User: Which surface of the target does this nanobody cover? The target is an antibiotic biosynthesis monooxygenase from Burkholderiales.

Target sequence: MPNASASDPAAPVFRVDKFVVPAEALPEVIAQIKRVHTILEKVPGCLRRRVLSQTGGAGEFNVINYIEWASADAIAAAVQLVQQQFEHEGFDPAAFMKQLGVRADMGFYSEV

Starting nanobody: EVQLVESGGGLVQAGGSLRLSCVASGIILRLHVTAWYRQPPGNERDWVATIFLGAISYADSVKGRFTVSRDNAKNTLYLQMNSLEPEDTATYYCWDYNTGIWGQGTLVTVSS

Computed backbone of the complex, before any changes:
């Protein structure tokens, strides 16, 4: 079955963002990810949050943002809270990454 | 290059309907968390609705009157607005959460 079961809006969804972060930008990037995690701690359906630093392997990504969501509904309901906080802080994620030389591979995944 | 282009705005009488479109290029809308926002004249930008996969969340002020849909073949997001009220007057924007990109907006004016 190549399609429909992976899009079940009631199934858990895993957000995995992978970053290539220059060494000098690491503290600032990690701090910003943790700030978003603080917002998400209060959000229904946000089950688990992790910031991961590479400790080995030949992969190019040295920082991972990991967020486990109970459902796609939980994500759809939460997005405005994150955007509201970014606007309050005057924070532009695209400009932030560009200024710091960060490359990102952002995605949503389902367990198989 | 990621672009979001809104259209379908215009002048409409209270109680009327409009359908807005947001055509995306440079991203696959089905894989992204996307949203409609609006900015009333002289006011801050307000969240309207978010869609991710089959999940949709609406602001309380538009529930039951506005419907979001997506045409994957056309890579287009829609906002069907029914029972329009003068307070719905605003510039309407689509927004892609994954990239942080905003469209240029389309003006909706609801006259009493």
């Amino acid at each position: 079955m190549p399609n429909a079961s992976a899009s079940d809006p009631a199934a858990p969804v895993f957000r995995v963002d992978k970053f290539v972060v220059p060494a000098e930008a690491l503290p600032e990037v990690i701090a910003q990810i943790k700030r978003v995690h603080t917002i998400l701690e209060k959000v229904p359906g946000c089950l688990r949050r992790r910031v991961l630093s590479q400790t080995g392997g030949a992969g190019e990504f040295n920082v991972i943002n990991y967020i486990e969501w109970a459902s796609a509904d939980a994500i759809a309901a939460a997005v405005q809270l994150v955007q509201q906080q970014f606007e309050h802080e005057g924070f532009d994620p695209a400009a932030f990454m560009k200024q710091l030389g960060v490359r990102a591979d952002m995605g949503f995944y389902s367990e198989v | 290059e990621v672009q979001l282009v809104e259209s379908g705005g215009g002048l409409v009488q209270a109680g009327g309907s409009l359908r807005l479109s947001c055509v995306a290029s440079g991203i696959i809308l089905r894989l992204h968390v996307t949203a409609w926002y609006r900015q009333p004249p002289g006011n801050e930008r307000d969240w309207v609705a978010t869609i991710f996969l089959g999940a949709i969340s609406y602001a309380d002020s538009v529930k039951g009157r506005f419907t979001v849909s997506r045409d994957n073949a056309k890579n287009t997001l829609y906002l069907q607005m029914n029972s329009l009220e003068p307070e719905d007057t605003a510039t309407y924007y689509c927004w892609d959460y994954n990239t942080g990109i905003w469209g240029q907006g389309t003006l909706v004016t609801v006259s009493s």

Expert: It covers a helical stretch of the target from Ala72 to Gln83 and the neighbouring strand residues Val13, Arg15 and Phe108, using all three CDR loops and its framework Trp47. Numbering is sequential along each chain and follows no antibody scheme. All structures and outcomes here are computed, not measured.

User: How would you characterise the impact of L53F/A55L on the bound state?

Expert: It is predicted to be strongly destabilised. In the binder's CDR2, Leu53 only grazes target Ala72, while Ala55 fits against Ala72 and Asp73. The mutant has no reliable pose. Crowding is plausible, but neither mutation can be singled out. The starting nanobody remains the working design.

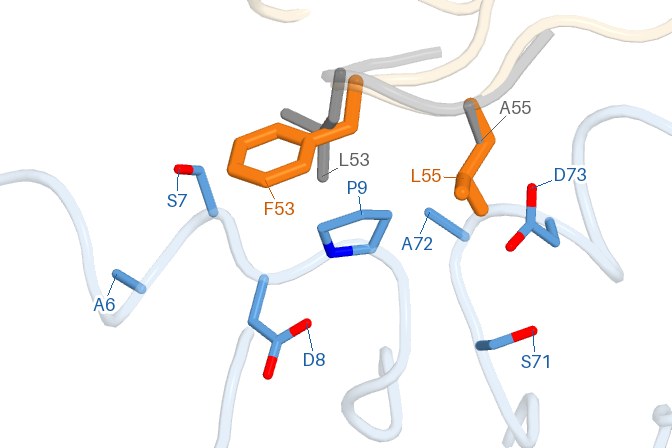
L53F/A55L is laid onto the earlier pose near target Ala72 and Asp73, with old side chains gray, new ones orange and target residues blue. Here and below, any dashes link polar atoms that lie close in one sampled model; some don't hold up in repeat predictions, and the text doesn't count them.

User: Might the T50L/G54P mutant be expected to bind more poorly?

Expert: Yes, poorer binding is expected, so it is set aside. In CDR2, Leu50 meets target Ala76 and Val79 as threonine does, and Pro54 rests on target Ser7 and Pro9, where glycine only skims Pro9. Binder Tyr97 gains target Phe108, but binder Ser57 loses Ala76 and Ala77, perhaps a poor trade.

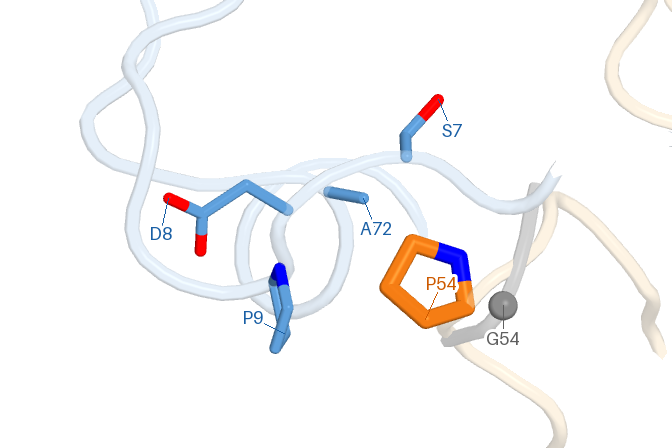
G54P is shown with target Ser7, Asp8, Pro9 and Ala72.

User: Could Y97E boost affinity for the target?

Expert: Yes, it is predicted to boost binding. Tyr97 in CDR3 hydrogen-bonds to target Arg15 and lies against Arg15 and Val79. Glutamate exchanges these contacts for a salt bridge with Arg15, suggesting that the positive arginine prefers a charged partner. Y97E enters the working design.

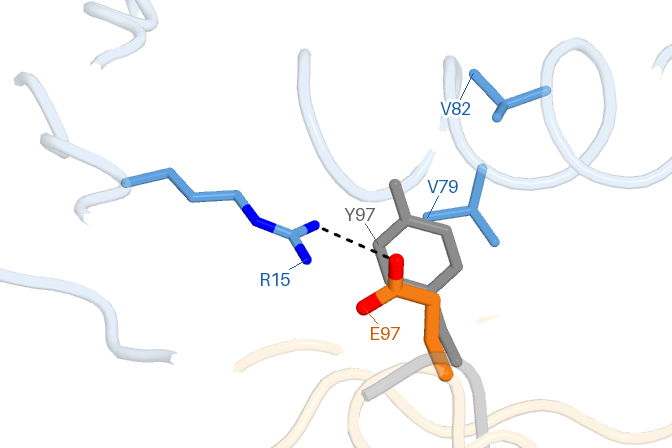
Y97E is shown with target Arg15, Val79 and Val82.

User: Following S57D, how does the binder compare with the working design?

Expert: It is predicted to bind far worse and is dropped. Ser57 in CDR2 sits against target Ala76, and the mutant cannot be placed with confidence. Putting a carboxylate against that nonpolar side chain may cost it its surrounding water with nothing in return.

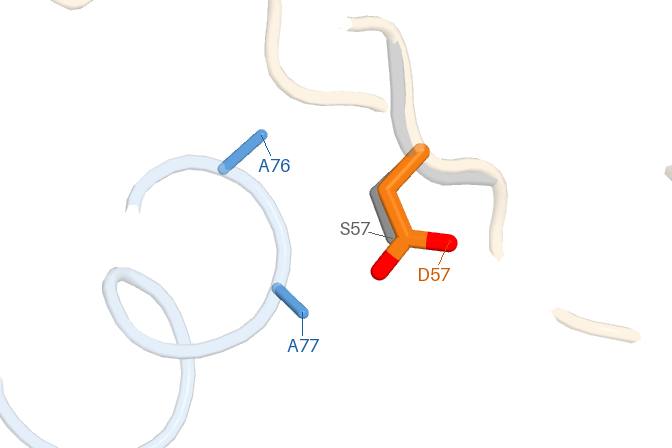
S57D is laid onto the earlier pose beside target Ala76 and Ala77.

User: Assume S57F/W95P is introduced. Is binding predicted to drop?

Expert: Yes, it is predicted to drop steeply, so neither is kept. Binder Ser57 touches target Ala76, and Trp95 in CDR3 covers target Val79 and Gln83. No dependable pose emerges for the mutant. Phenylalanine adds bulk, while proline removes a broad aromatic surface and constrains the backbone; either could be responsible.

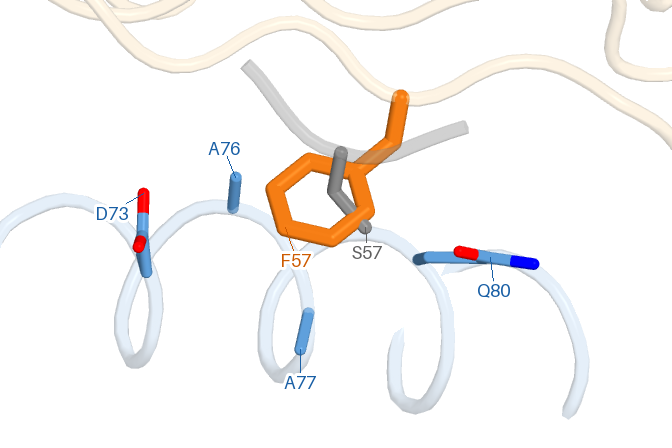
S57F is shown with target Asp73, Ala76, Ala77 and Gln80.

User: What does L31I/E97Y do to the bound state?

Expert: The modelled complex is destabilised, and the working design stands. Residue 31 in CDR1 only brushes target Phe108 in either form. Tyr97 recovers its hydrogen bond to target Arg15 and its packing, but gives up the salt bridge. That reverses the earlier favourable mutation and probably explains the decline.

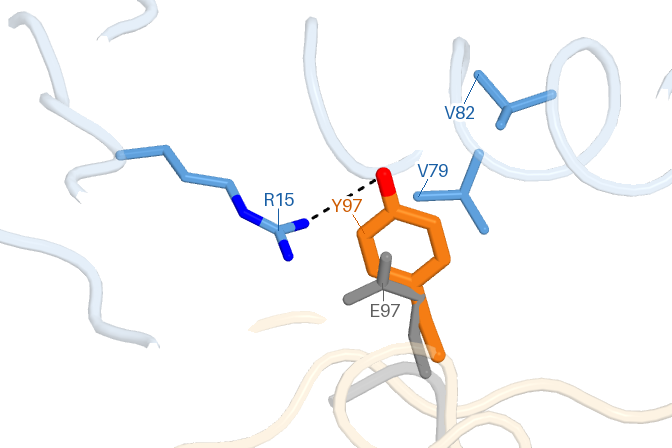
E97Y is shown with target Arg15, Val79 and Val82.

User: Might L53P be expected to weaken binding?

Expert: Yes, weaker binding is expected, so Leu53 stays. It lightly touches target Ser7 and Ala72, while proline grazes only Ala72, and binder Glu97 gains contact with target Val79. These small differences hardly explain the result, though proline may strain CDR2.

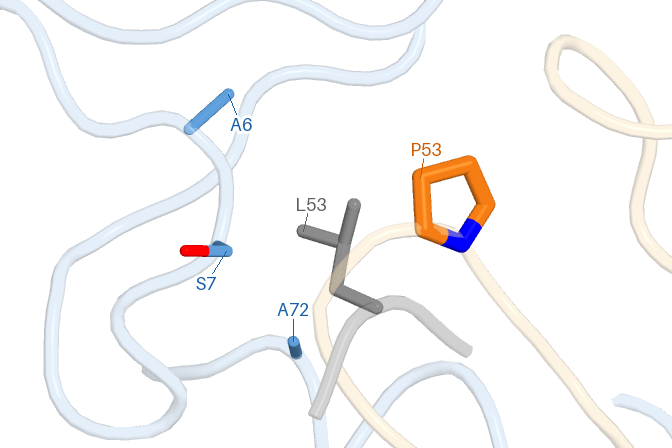
L53P is shown with target Ala6, Ser7 and Ala72.

User: Could F52L strengthen binding?

Expert: No, predicted binding stays about level, and Phe52 is retained. This CDR2 ring lies on a hydrophobic patch formed by target Val13, Ala72, Ile75 and Phe108. Leucine reaches only Ile75 and Phe108, and the binder shifts. Some packing along the helix is lost, but binder Trp47 gains target Gln83, Leu53 gains target Phe108, and Ser57 hydrogen-bonds to the backbone of target Ala76, which may compensate.

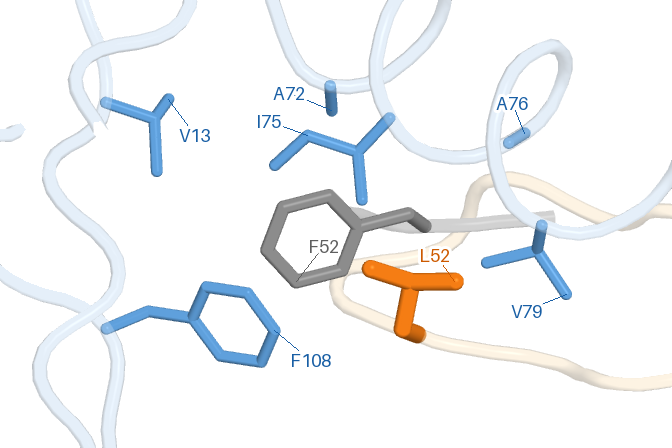
F52L is shown with target Val13, Ala72, Ile75 and Phe108.

User: With F52S, how does the binder compare with the working design?

Expert: Its computed binding is far worse, so it is discarded. No convincing pose is found. Serine is small and polar, and presumably cannot cover the hydrophobic patch that binder Phe52 occupies.

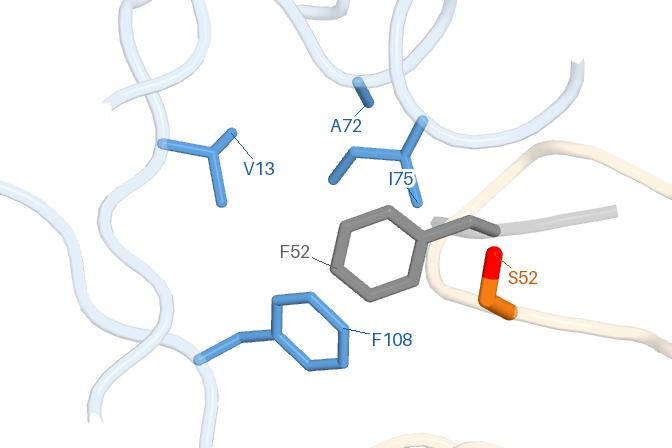
F52S is shown with target Val13, Ala72, Ile75 and Phe108.

User: Suppose A55S is introduced. Is binding predicted to fall?

Expert: No, it is predicted to rise greatly. Binder Ser55 keeps alanine's packing against target Ala72 and Asp73 and adds hydrogen bonds to both the backbone and side chain of Asp73. A small polar residue seems to anchor CDR2 here, even though binder Thr50 loses target Val79. A55S joins Y97E in the working design.

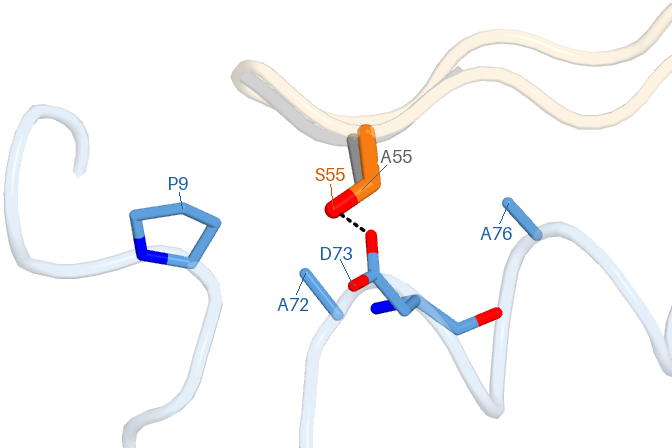
A55S is shown with target Pro9, Ala72, Asp73 and Ala76.

User: How would you describe the effect of S57Y/E97D on the bound state?

Expert: It is predicted to be destabilised, so neither carries forward. Binder Tyr57 contacts target Ala76 and Ala77 as serine now does, and Asp97 preserves the salt bridge to target Arg15 and the contact with Val79. Binder Tyr37 and Trp102 even gain target Gln83, and binder Arg45 pairs with target Glu87. The contacts do not explain this loss.

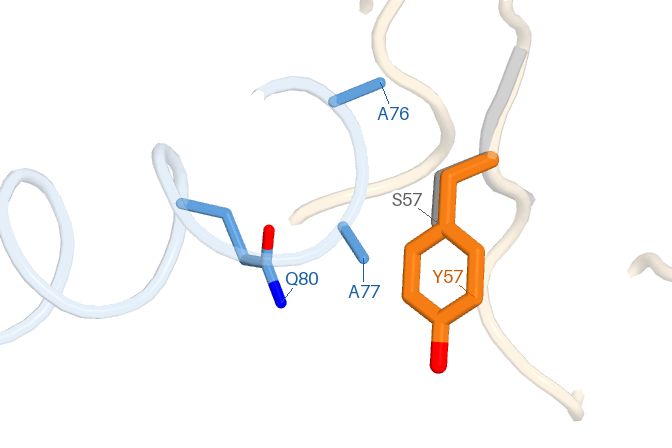
S57Y is shown with target Ala76, Ala77 and Gln80.

User: Might the E97Q mutant be expected to bind less well?

Expert: Yes, much poorer binding is expected, and Glu97 stays. Glutamine is similar in size but neutral. It loses the salt bridge and only skims target Arg15, Val79 and Phe108, although binder Thr50 regains Val79. This points to the charge as what matters.

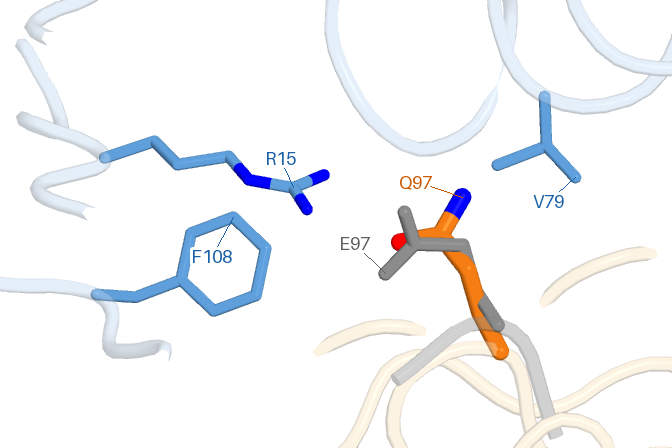
E97Q is shown with target Arg15, Val79 and Phe108.

User: Could E97Y on its own boost affinity in the present working design?

Expert: No, it is predicted to reduce binding sharply and is not adopted. Tyr97 now lies against target Val79, Val82 and Phe108, with no bond to Arg15, while packing elsewhere along the helix rearranges. Extra hydrophobic contact apparently cannot replace the salt bridge.

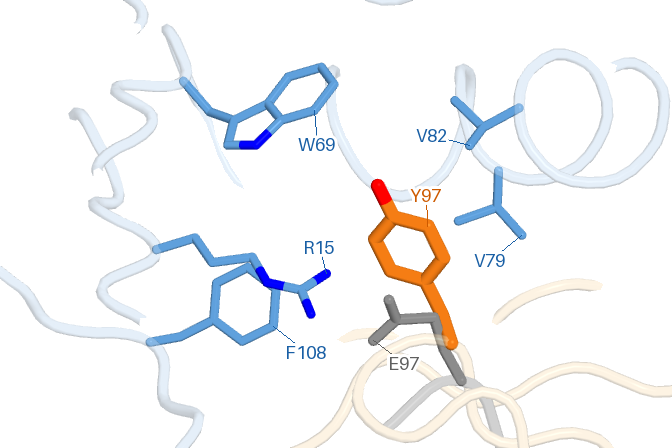
E97Y is shown with target Arg15, Val79, Val82 and Phe108.

User: Following I56T/G100F, how does the binder compare with the working design?

Expert: It is predicted to bind better. Neither Ile56 in CDR2 nor Gly100 in CDR3 has a lasting target contact. Thr56 just brushes target Ala76, whereas Phe100 settles onto a largely nonpolar patch of target Pro93, Ala94, Met97 and Met106. Binder Tyr37 also gains target Gln83, and Ser57 loses target Ala77. The ring's new packing may help, but the mutations are not tested separately. Both enter the working design.

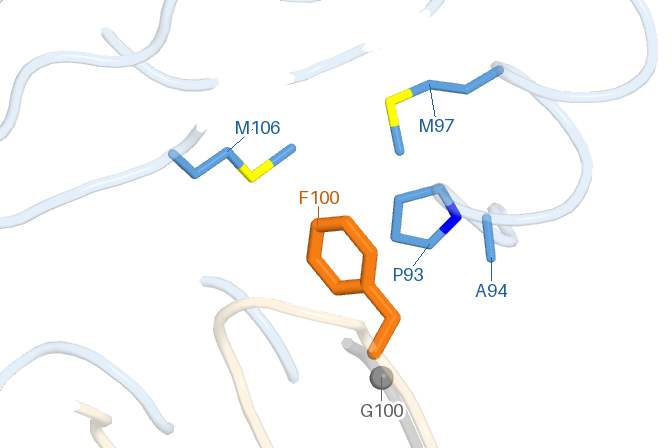
G100F is shown with target Pro93, Ala94, Met97 and Met106.

User: Assume S55P/E97I is introduced. Is binding predicted to drop?

Expert: Yes, a large drop is predicted, so both are left out. Binder Pro55 loses the hydrogen bonds to target Asp73 and moves against Ser7 and Pro9. Binder Ile97 touches target Val79 and Phe108 but cannot pair with Arg15. The whole binder shifts, plausibly because both polar anchors are gone.

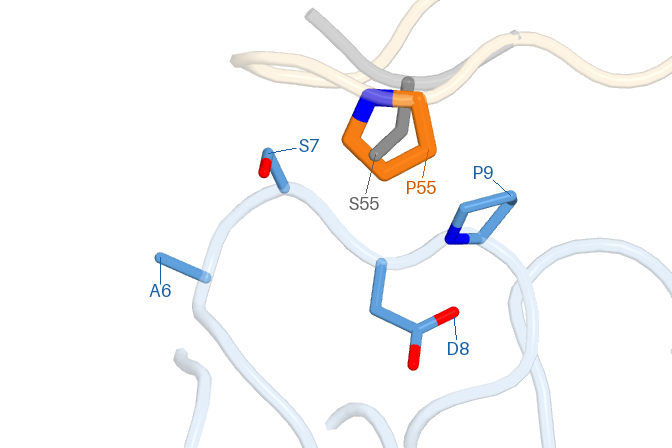
S55P is shown near target Ser7 and Pro9, with the old binder laid onto the new pose.

User: What impact does G54D have on the bound state?

Expert: Its modelled stability is essentially unaltered. Neither glycine nor aspartate at this CDR2 position holds a steady contact with the target, which probably explains why the added charge matters little. The working design keeps Gly54.

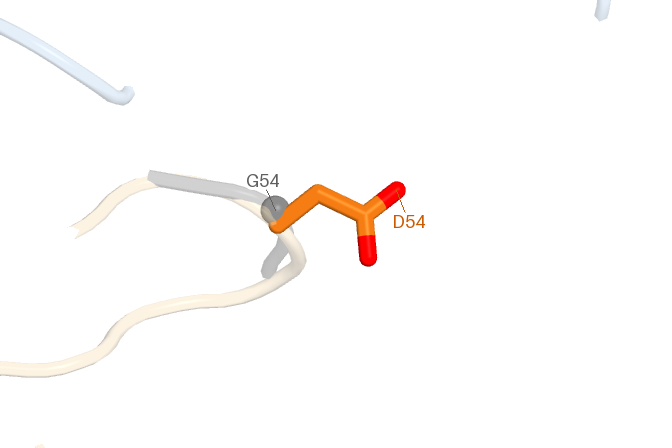
G54D is shown with no target residue close enough to be drawn.

User: Might F52M be expected to bind more poorly?

Expert: Yes, far poorer binding is expected, so Phe52 remains. Methionine keeps contact with target Ala72, Ile75 and Phe108 but loses Val13. Leucine also loses Val13 with no clear penalty, so that alone is no explanation. Perhaps the flexible methionine fits less snugly and lacks the compensating contacts seen with leucine.

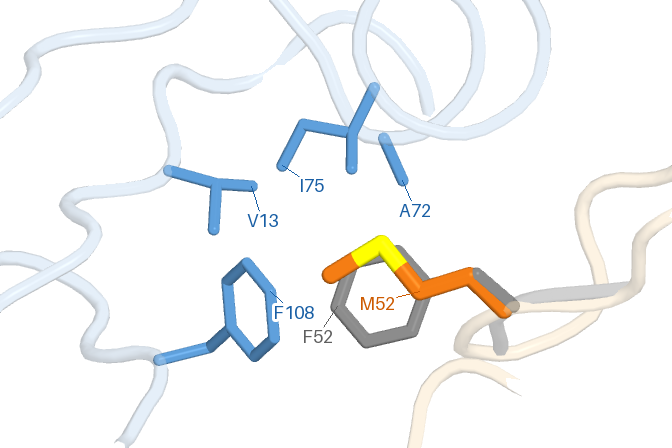
F52M is shown with target Val13, Ala72, Ile75 and Phe108.

User: Which design comes out best overall?

Expert: The nanobody carrying A55S/I56T/Y97E/G100F. It is predicted to bind far better than the start, with a confidently modelled interface.

Final sequence: EVQLVESGGGLVQAGGSLRLSCVASGIILRLHVTAWYRQPPGNERDWVATIFLGSTSYADSVKGRFTVSRDNAKNTLYLQMNSLEPEDTATYYCWDENTFIWGQGTLVTVSS

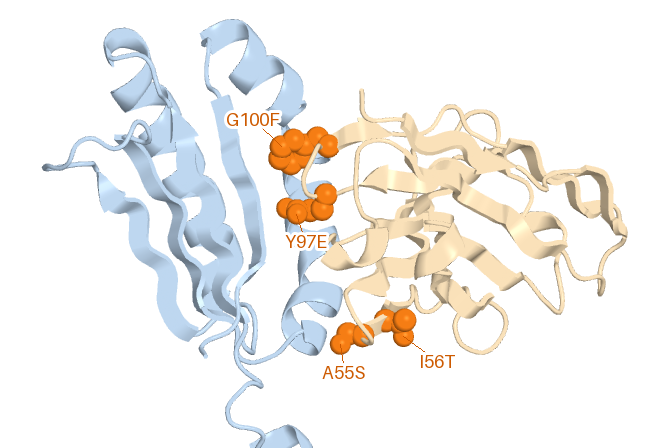
The final complex has the target in pale blue and the binder in pale orange, with the side chains of A55S/I56T/Y97E/G100F as orange spheres.

User: What does this target want from a binder?

Expert: The predictions favour polar anchors around a hydrophobic centre. Binder position 97 suits a negative charge, with glutamate facing target Arg15, and position 55 suits a small hydrogen-bonding residue, with serine facing target Asp73. Binder Phe52 covers the patch around target Ile75 and Phe108, where leucine is the only tolerated substitute among those tried.

Binder Val33, Tyr37, Trp47, Thr50, Ser57 and Trp95 line the target helix. In CDR3, Asn98 hydrogen-bonds to the backbone of target Met106, and Phe100, favoured together with Thr56, extends the packing to target Pro93 and Met97.

The predictions argue against neutral residues at binder position 97, serine or methionine at 52, aspartate at 57 and proline at 53. The other proline mutants, and those with bulky residues at 55 or 57, also fare worse, although each carries a second mutation that could share the blame.